Q: What is the target, and where does the binder sit on it?

A: The target is a bacterial macrophage migration inhibitory factor (MIF). The site spans two helices and the neighboring strands and loops. All structures and outcomes here are computed by a model, not measured.

Q: Here is the target sequence: MSYLVFCTFDLKNATSQDYQNAYADLANIGLKKVVVNNSGAQVVIPTTAAMGAFNGSDASAVCTDIRSRVQATFAKRGFKSEIFVVTGGDWAWASGAT

And here is the starting binder, a nanobody: EVQLVESGGGVVQPGGSLRLSCAASGFTISDANMYWYRQAAGIERELIASIWTDGDIYYVDSVKGRFTISRDNSENTMYLQMNSLRAEDTGLYYCTAYEQDEGEFSPVPTDNYWGQGTLVTVSS

A model of the two together, with the target as the first chain:
């Protein structure tokens, strides 16, 4: 079953390059900052966040597994970070601006 | 059909060694990020090692220096060499693969394959 995973993160004492590396690593594990809406247009998720959809047995299992992958990739970089992950089935997302 | 099959688990004394295998079919392992997880009774499973498509490798501190992850692309098989085993290494070991989608802008599910697990028991 497909589950949407939304991840937000803070990097401590990090440079602009560290954030670029974080986004690249997250994209490599399936969490992307640019997504496509129903009309095919690109939408950039607000800063310090990324999301993706993953197959799994239930939301809790997917959440734990993906959170651990984010932790591993940031630890490999030597980042000091705070990570928050939300996961759900039967998902929807929308964007807007003011 | 994608399949991952773990093997090589068993009963071993503390200080011993085991080599786990994760045989893949239905995809090419060099195209996927590959991971080892373990799960002890009553706790959530933990990621212990990973190898990315570019060969980049990560270990958690509790296994670093004792475990070695590797791939044999000709056999389409990932391995975990486990040395200096401890009682705390007892658990069910899983491999998983994430095959990276080449699309930049897709919220649709990407591939995330799991094996059935192989049991490792370290007992004296």
């Amino acid at each position: 079953m497909s589950y949407l995973v939304f991840c937000t993160f803070d990097l401590k004492n990090a440079t602009s390059q560290d954030y670029q590396n974080a986004y690249a690593d997250l994209a490599n594990i399936g969490l992307k900052k640019v997504v496509v809406n129903n009309s095919g247009a690109q939408v950039v998720i607000p800063t310090t966040a990324a999301m993706g959809a993953f197959n799994g047995s239930d939301a809790s299992a997917v959440c734990t597994d993906i959170r651990s992958r984010v932790q591993a990739t940031f630890a490999k970089r030597g980042f000091k970070s705070e990570i928050f992950v939300v996961t759900g089935g039967d998902w929807a997302w929308a964007s807007g601006a003011t | 059909e994608v399949q991952l099959v773990e093997s090589g688990g068993g009963v071993v004394q503390p200080g011993g060694s085991l080599r786990l295998s994760c045989a893949a079919s239905g995809f090419t392992i060099s195209d996927a990020n590959m991971y080892w997880y373990r799960q002890a009774a009553g706790i959530e499973r933990e990621l212990i090692a990973s190898i990315w498509t570019d060969g980049d490798i990560y270990y958690v501190d509790s296994v670093k220096g004792r475990f070695t992850i590797s791939r044999d692309n000709s056999e389409n098989t990932m391995y975990l060499q486990m040395n200096s085993l401890r009682a705390e290494d007892t658990g069910l070991y899983y491999c998983t693969a994430y095959e990276q989608d080449e699309g930049e802008f897709s919220p649709v599910p990407t591939d995330n394959y799991w094996g059935q697990g192989t049991l490792v028991t370290v007992s004296s």

How do they meet?

A: With each chain numbered sequentially, the binder's CDR1 loop touches target N28 and R69, and CDR2 reaches target K76. CDR3 extends over the strands, while framework residues gather around target D65. Each trial makes swaps in the incumbent, the best design so far, and is compared with it.

Q: Trial 1 is P107L+N112D, both in CDR3. What happens?

A: It ranks better and becomes the incumbent. P107 has no lasting contact, whereas leucine settles against target V35, M51, G52 and W93, a largely hydrophobic patch. N112 hydrogen-bonds to target R69 and the N55 backbone; aspartate instead forms a salt bridge with R69. Either added burial or charge pairing could explain the gain.

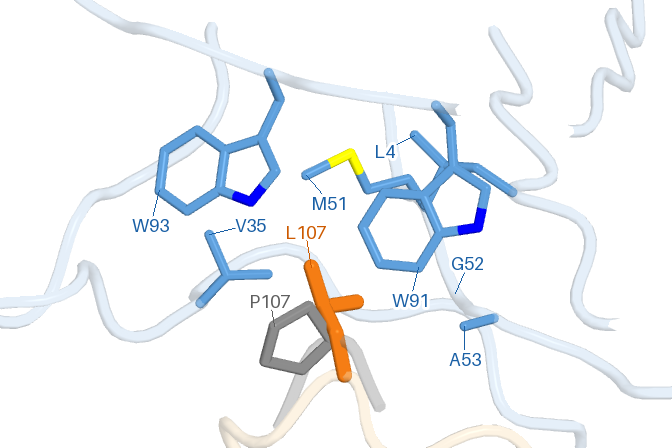
P107L beside target V35, M51 and W93, with the old side chain gray, the new one orange and the target blue. Throughout, dashed lines are the polar contacts of just the one model drawn; the text counts only contacts that most of the models share.

Q: What about trial 2, Q100V+D111N, also in CDR3?

A: It ranks about the same, so the incumbent stays. Valine only grazes target N28, much as glutamine does, and N111 gives up aspartate's hold on target N55. Binder T96 gains a hydrogen bond to target R69, so gains and losses may cancel.

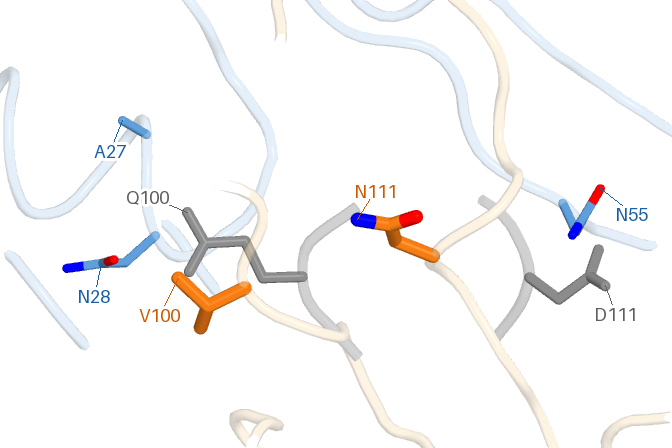
Q100V+D111N with target A27, N28 and N55.

Q: Trial 3 is Y58F+Y98E, in CDR2 and CDR3. How does it fare?

A: It ranks far worse. Y58 lies against target A72, A75 and K76, while Y98 covers target I29, G30 and F54. The variant cannot be placed reliably, so its contacts are unknown, but glutamate plausibly suits that nonpolar surface poorly.

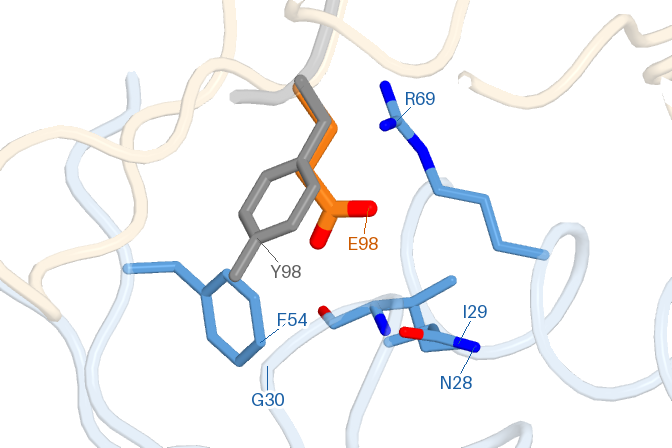
Y98E with target I29, G30 and F54.

Q: And trial 4, W52F+Y58V in CDR2?

A: This pair is expected to help, and it is carried forward. W52 touches target D25, N28, I29 and T73; the smaller phenylalanine shifts to target A72, T73 and K76. V58 keeps tyrosine's contacts with target A72 and K76, and binder D54 gains a salt bridge to that lysine. Smaller side chains may let the loop fit this helix more closely.

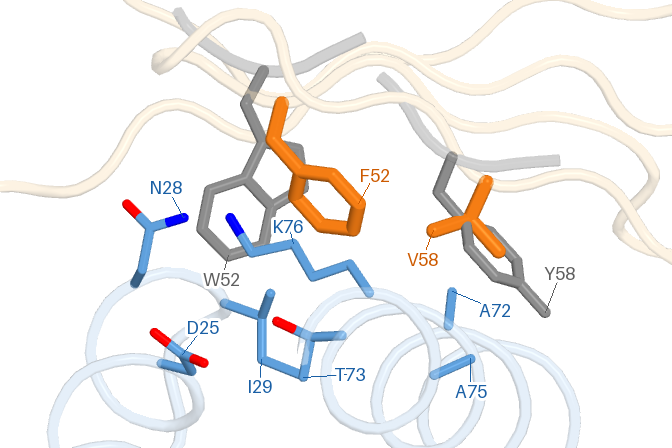
W52F+Y58V with target N28, A72, T73 and K76.

Q: Trial 5 brings N33W+D54N, in CDR1 and CDR2. What follows?

A: It is expected to hurt badly, and no dependable pose emerges. The swaps remove the asparagine that hydrogen-bonds to target N28 and the charge that pairs with target K76. Either loss, or tryptophan's bulk, could be responsible.

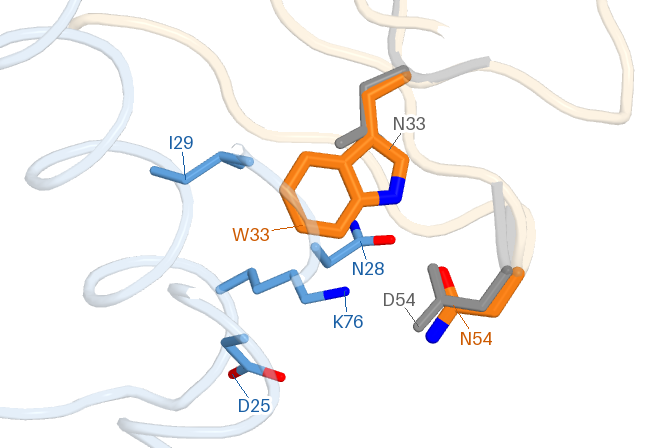
N33W+D54N laid onto the earlier design's pose, near target N28 and K76.

Q: How about trial 6, V58L+T110Q, in CDR2 and CDR3?

A: It ranks far worse. Leucine adds target A75 to valine's contacts, and Q110 keeps threonine's backbone bonds to target A53 and N55 while reaching F54. Binder N33 loses a hydrogen bond to target N28, but the contacts hardly explain so large a drop.

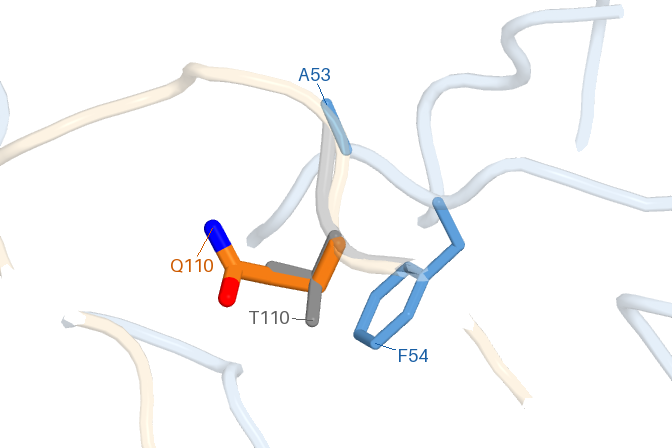
T110Q with target A53 and F54.

Q: Trial 7 is Y98M+S106F in CDR3. What is predicted?

A: It ranks far worse, with no trustworthy placement. In the incumbent, Y98 rests on target N28, I29 and G30 and bonds to the G30 backbone, while the backbone of S106 bonds to target K32. Methionine lacks tyrosine's ring and hydroxyl, and phenylalanine might disturb the loop.

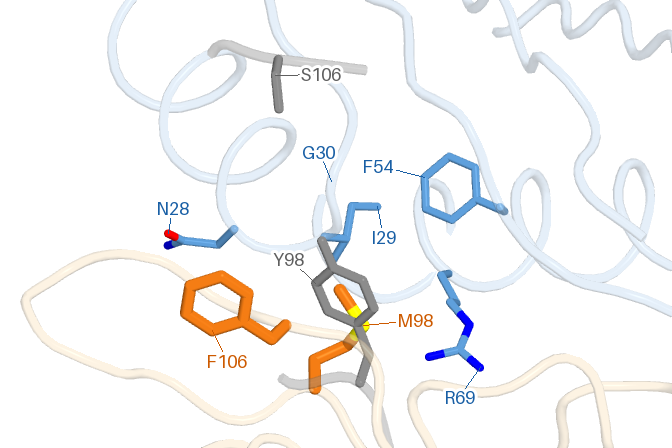
Y98M+S106F with target N28, I29 and G30.

Q: Trial 8 repeats Q100V+D111N on the present incumbent. How does it compare?

A: This time it ranks better and is kept. V100 stays against target N28 without glutamine's bond to the A27 backbone, and N111 again lets go of target N55. Binder P109 now touches that residue, and binder T96 bonds to target R69. The contacts give no clear reason for the difference from trial 2, but the benefit appears to depend on the intervening CDR2 swaps.

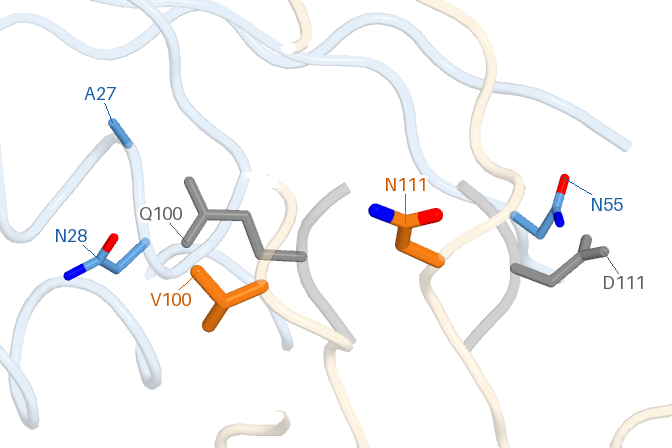
Q100V+D111N beside target A27, N28 and N55.

Q: What does trial 9, S50R+Y98R, do in CDR2 and CDR3?

A: It is expected to hurt greatly, and the pose becomes uncertain. S50 just brushes target A72, and Y98 covers target N28, I29, G30 and F54. Long, positive arginines may crowd the interface or be repelled by target R69.

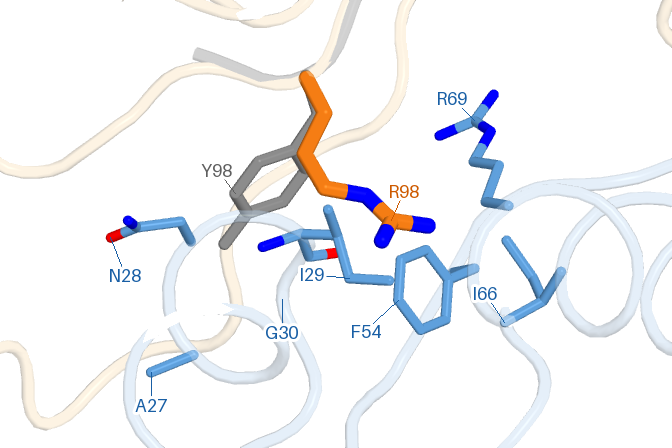
Y98R laid onto the earlier design's pose, near target I29, F54 and R69.

Q: And Y98V+D112M, both in CDR3, in trial 10?

A: That ranks worse. Valine loses tyrosine's broad packing and only skims target I29 and R69. M112 touches target F54, D65 and I66 but forfeits aspartate's salt bridge to R69. The added packing apparently fails to repay those losses.

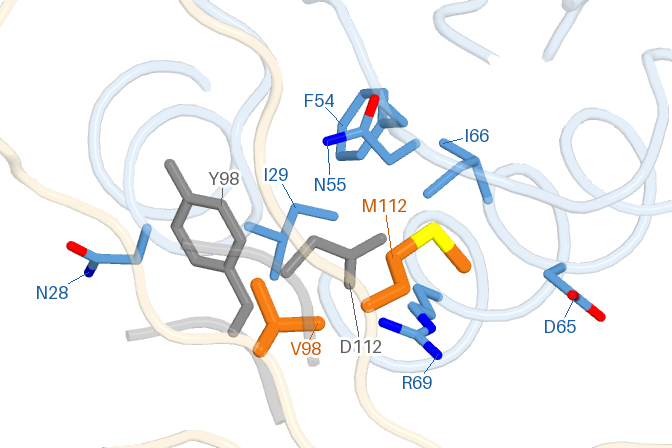
Y98V+D112M with target I29, F54, I66 and R69.

Q: Trial 11 is S50G+E102K, in CDR2 and CDR3. Where does it rank?

A: It ranks far worse. Glycine loses serine's faint touch on target A72, and binder position 102 has no stable contact before or after. The contacts leave this unexplained, though greater flexibility or the reversed charge might matter.

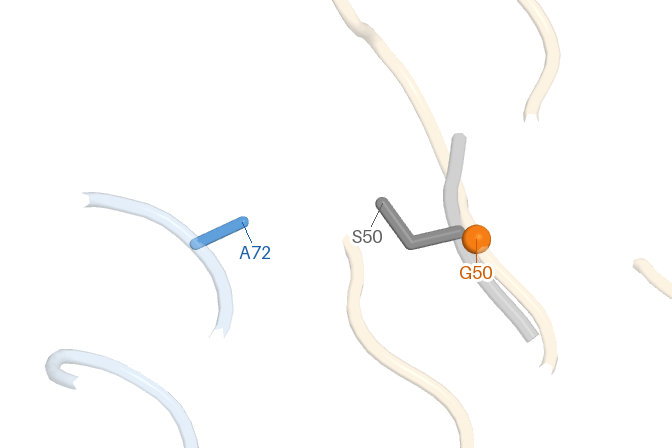
S50G beside target A72.

Q: What of trial 12, D56E+D112L, in the same loops?

A: The pair is expected to hurt considerably. E56 still touches target K76 but loses the salt bridge, despite keeping its charge. L112 lies against target F54 and I66 and cannot pair with R69. Losing these bridges is a likely cause, suggesting that an acid's reach matters along with its charge.

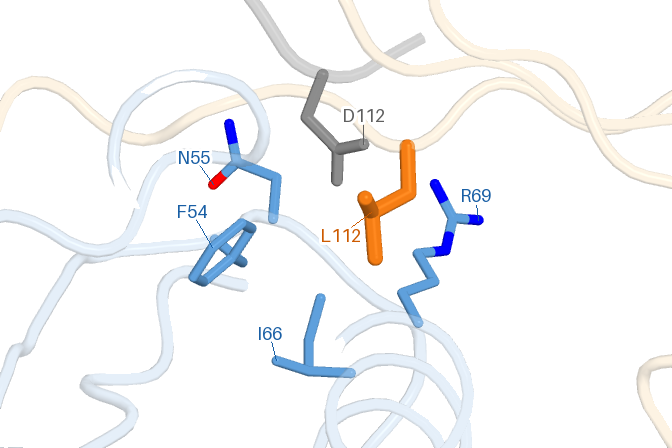
D112L with target F54, I66 and R69.

Q: Trial 13 puts N33F+F52D into CDR1 and CDR2. With what result?

A: The variant ranks far worse. F33 trades a hydrogen bond to the target N28 backbone for packing on N28 and I29. D52 abandons the ring's contacts with target A72 and T73 and forms a salt bridge to K76, while binder D54 loses its own. The new acid seems merely to replace an existing partner.

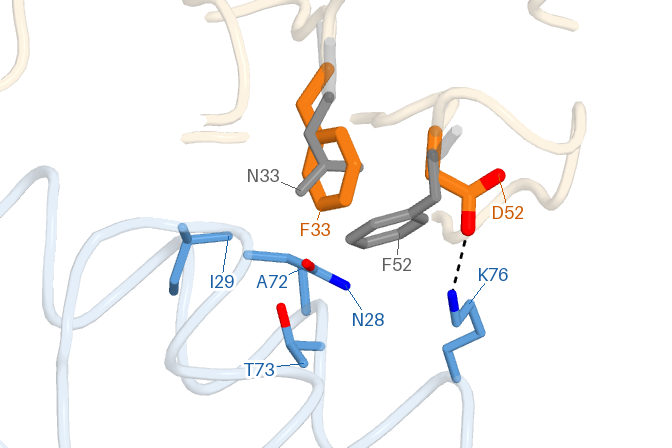
N33F+F52D with target N28, I29, A72, T73 and K76.

Q: How does trial 14, F52W+Y98T in CDR2 and CDR3, turn out?

A: It ranks worse. Tryptophan keeps phenylalanine's contacts and adds target I29. T98 hydrogen-bonds to target R69, but binder T96 stops doing so, and tyrosine's packing disappears. That packing is a plausible cost, although neither swap is isolated.

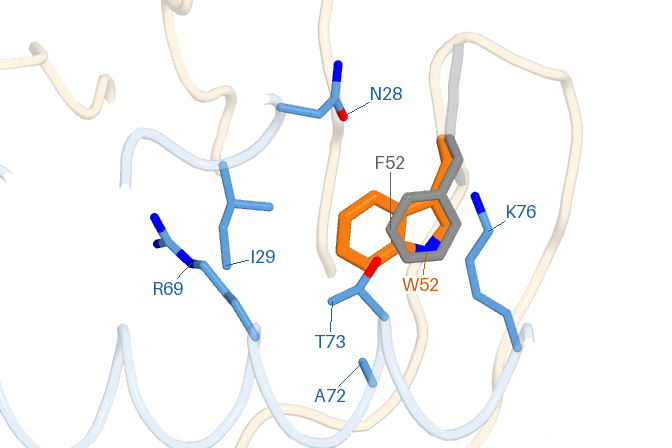
F52W with target I29, A72, T73 and K76.

Q: And trial 15, D54I+D101Y, again in CDR2 and CDR3?

A: These swaps are expected to hurt severely, and the model finds no convincing pose. D54 pairs with target K76, while D101 is only marginally in contact with target K32. Removing acids near these lysines may weaken the predicted attraction.

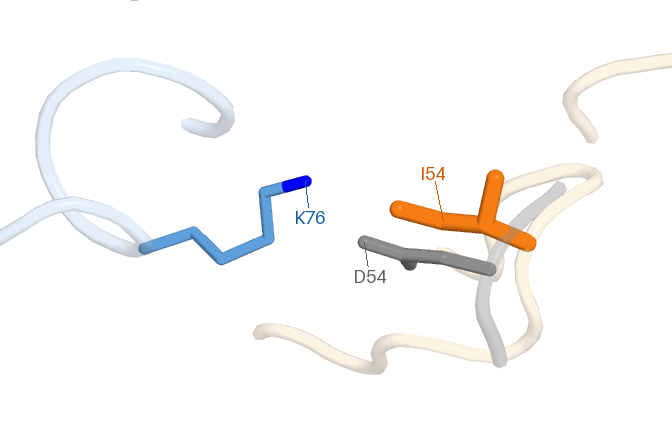
D54I beside target K76.

Q: Trial 16 is Y35Q+T96Y, in CDR1 and CDR3. What changes?

A: It ranks far worse. Y35 leans on target R69, which glutamine scarcely reaches. Y96 keeps threonine's hydrogen bond to that arginine, but binder Y37 loses its hold on target D65, and binder N33 its bond to target N28. Redistributing the bulk may unsettle these neighbors.

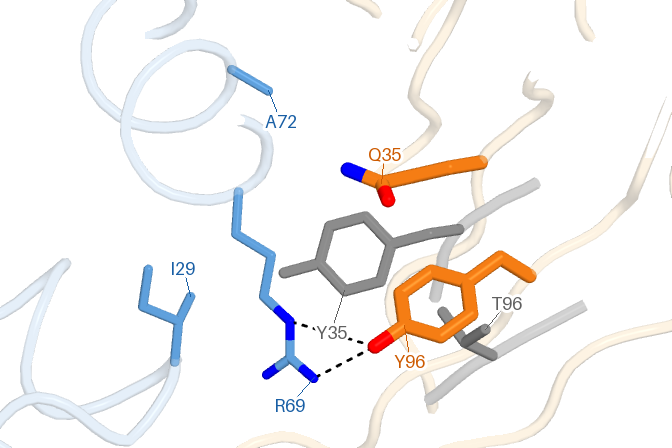
Y35Q+T96Y with target I29, R69 and A72.

Q: What about N33Y+Y35E, both in CDR1, in trial 17?

A: It ranks far worse and yields no reliable complex. The swaps replace N33, which bonds to the target N28 backbone, and the ring resting on target R69. An acid near arginine looks attractive, but bulk at binder position 33 or the lost ring may outweigh it.

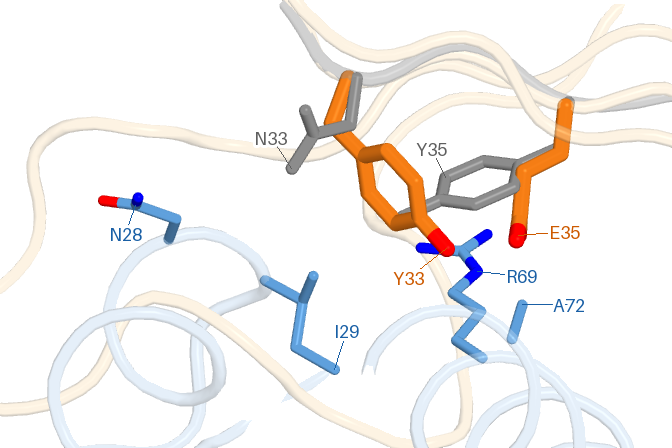
N33Y+Y35E laid onto the earlier design's pose, near target N28 and R69.

Q: Trial 18 is D56Q+Y98W, in CDR2 and CDR3. How does it do?

A: It is expected to hurt substantially. Neutral Q56 touches target K76 without aspartate's salt bridge. W98 retains target I29 and F54 but exchanges N28 and G30 for I66 and R69. The missing charge, the altered packing or both could be responsible.

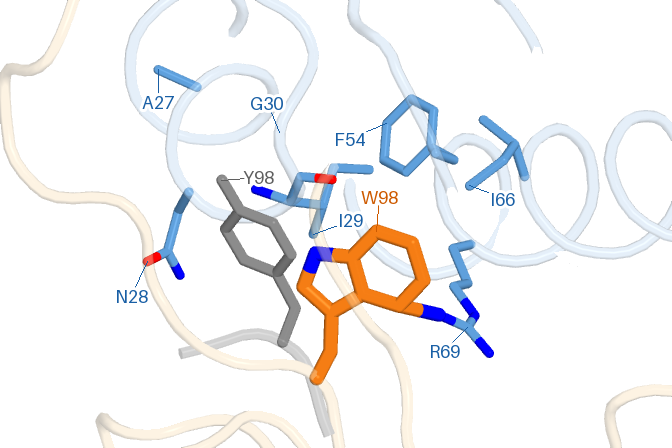
Y98W with target N28, I29, G30, F54, I66 and R69.

Q: Which design is best overall?

A: The incumbent from trial 8, which carries W52F+Y58V+Q100V+P107L+D111N+N112D. It ranks far better than the start, and its interface is predicted with moderate confidence.

Its sequence is: EVQLVESGGGVVQPGGSLRLSCAASGFTISDANMYWYRQAAGIERELIASIFTDGDIVYVDSVKGRFTISRDNSENTMYLQMNSLRAEDTGLYYCTAYEVDEGEFSLVPTNDYWGQGTLVTVSS

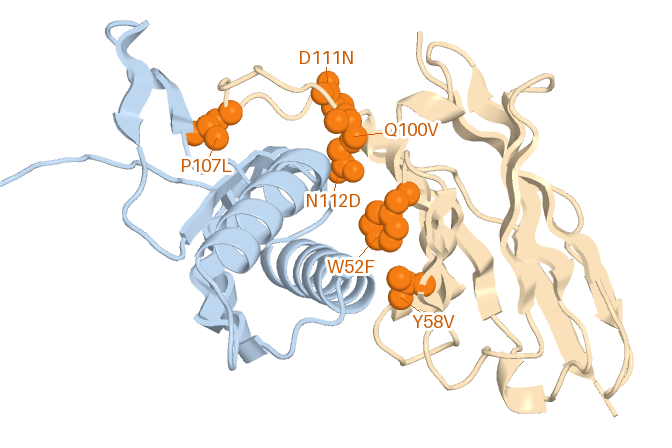
The whole final complex, with the target pale blue, the binder pale orange and side chains that differ from the start as orange spheres.

Q: What does this target want from a binder?

A: The predictions favor aspartates facing the basic residues of the helix: binder D54 and D56 at target K76, and binder D112 at target R69. Binder Y35, Y37 and T96 also surround that arginine, while framework R45 pairs with target D65.

They also favor nonpolar side chains of fitting size: binder L107 on the patch around target V35, M51 and W93, with binder F105 nearby, and binder F52 and V58 by target A72. Binder Y98 spans target I29 and F54, and the small, polar N33 bonds to target N28.

Because the swaps come in pairs, single-position lessons remain inferences. Still, every trial replacing binder N33, Y35, D54, D56, Y98 or D112 ranks worse. The predictions argue against bulky rings at binder position 33, against giving up tyrosine at 98, and against trading a salt bridge for extra packing.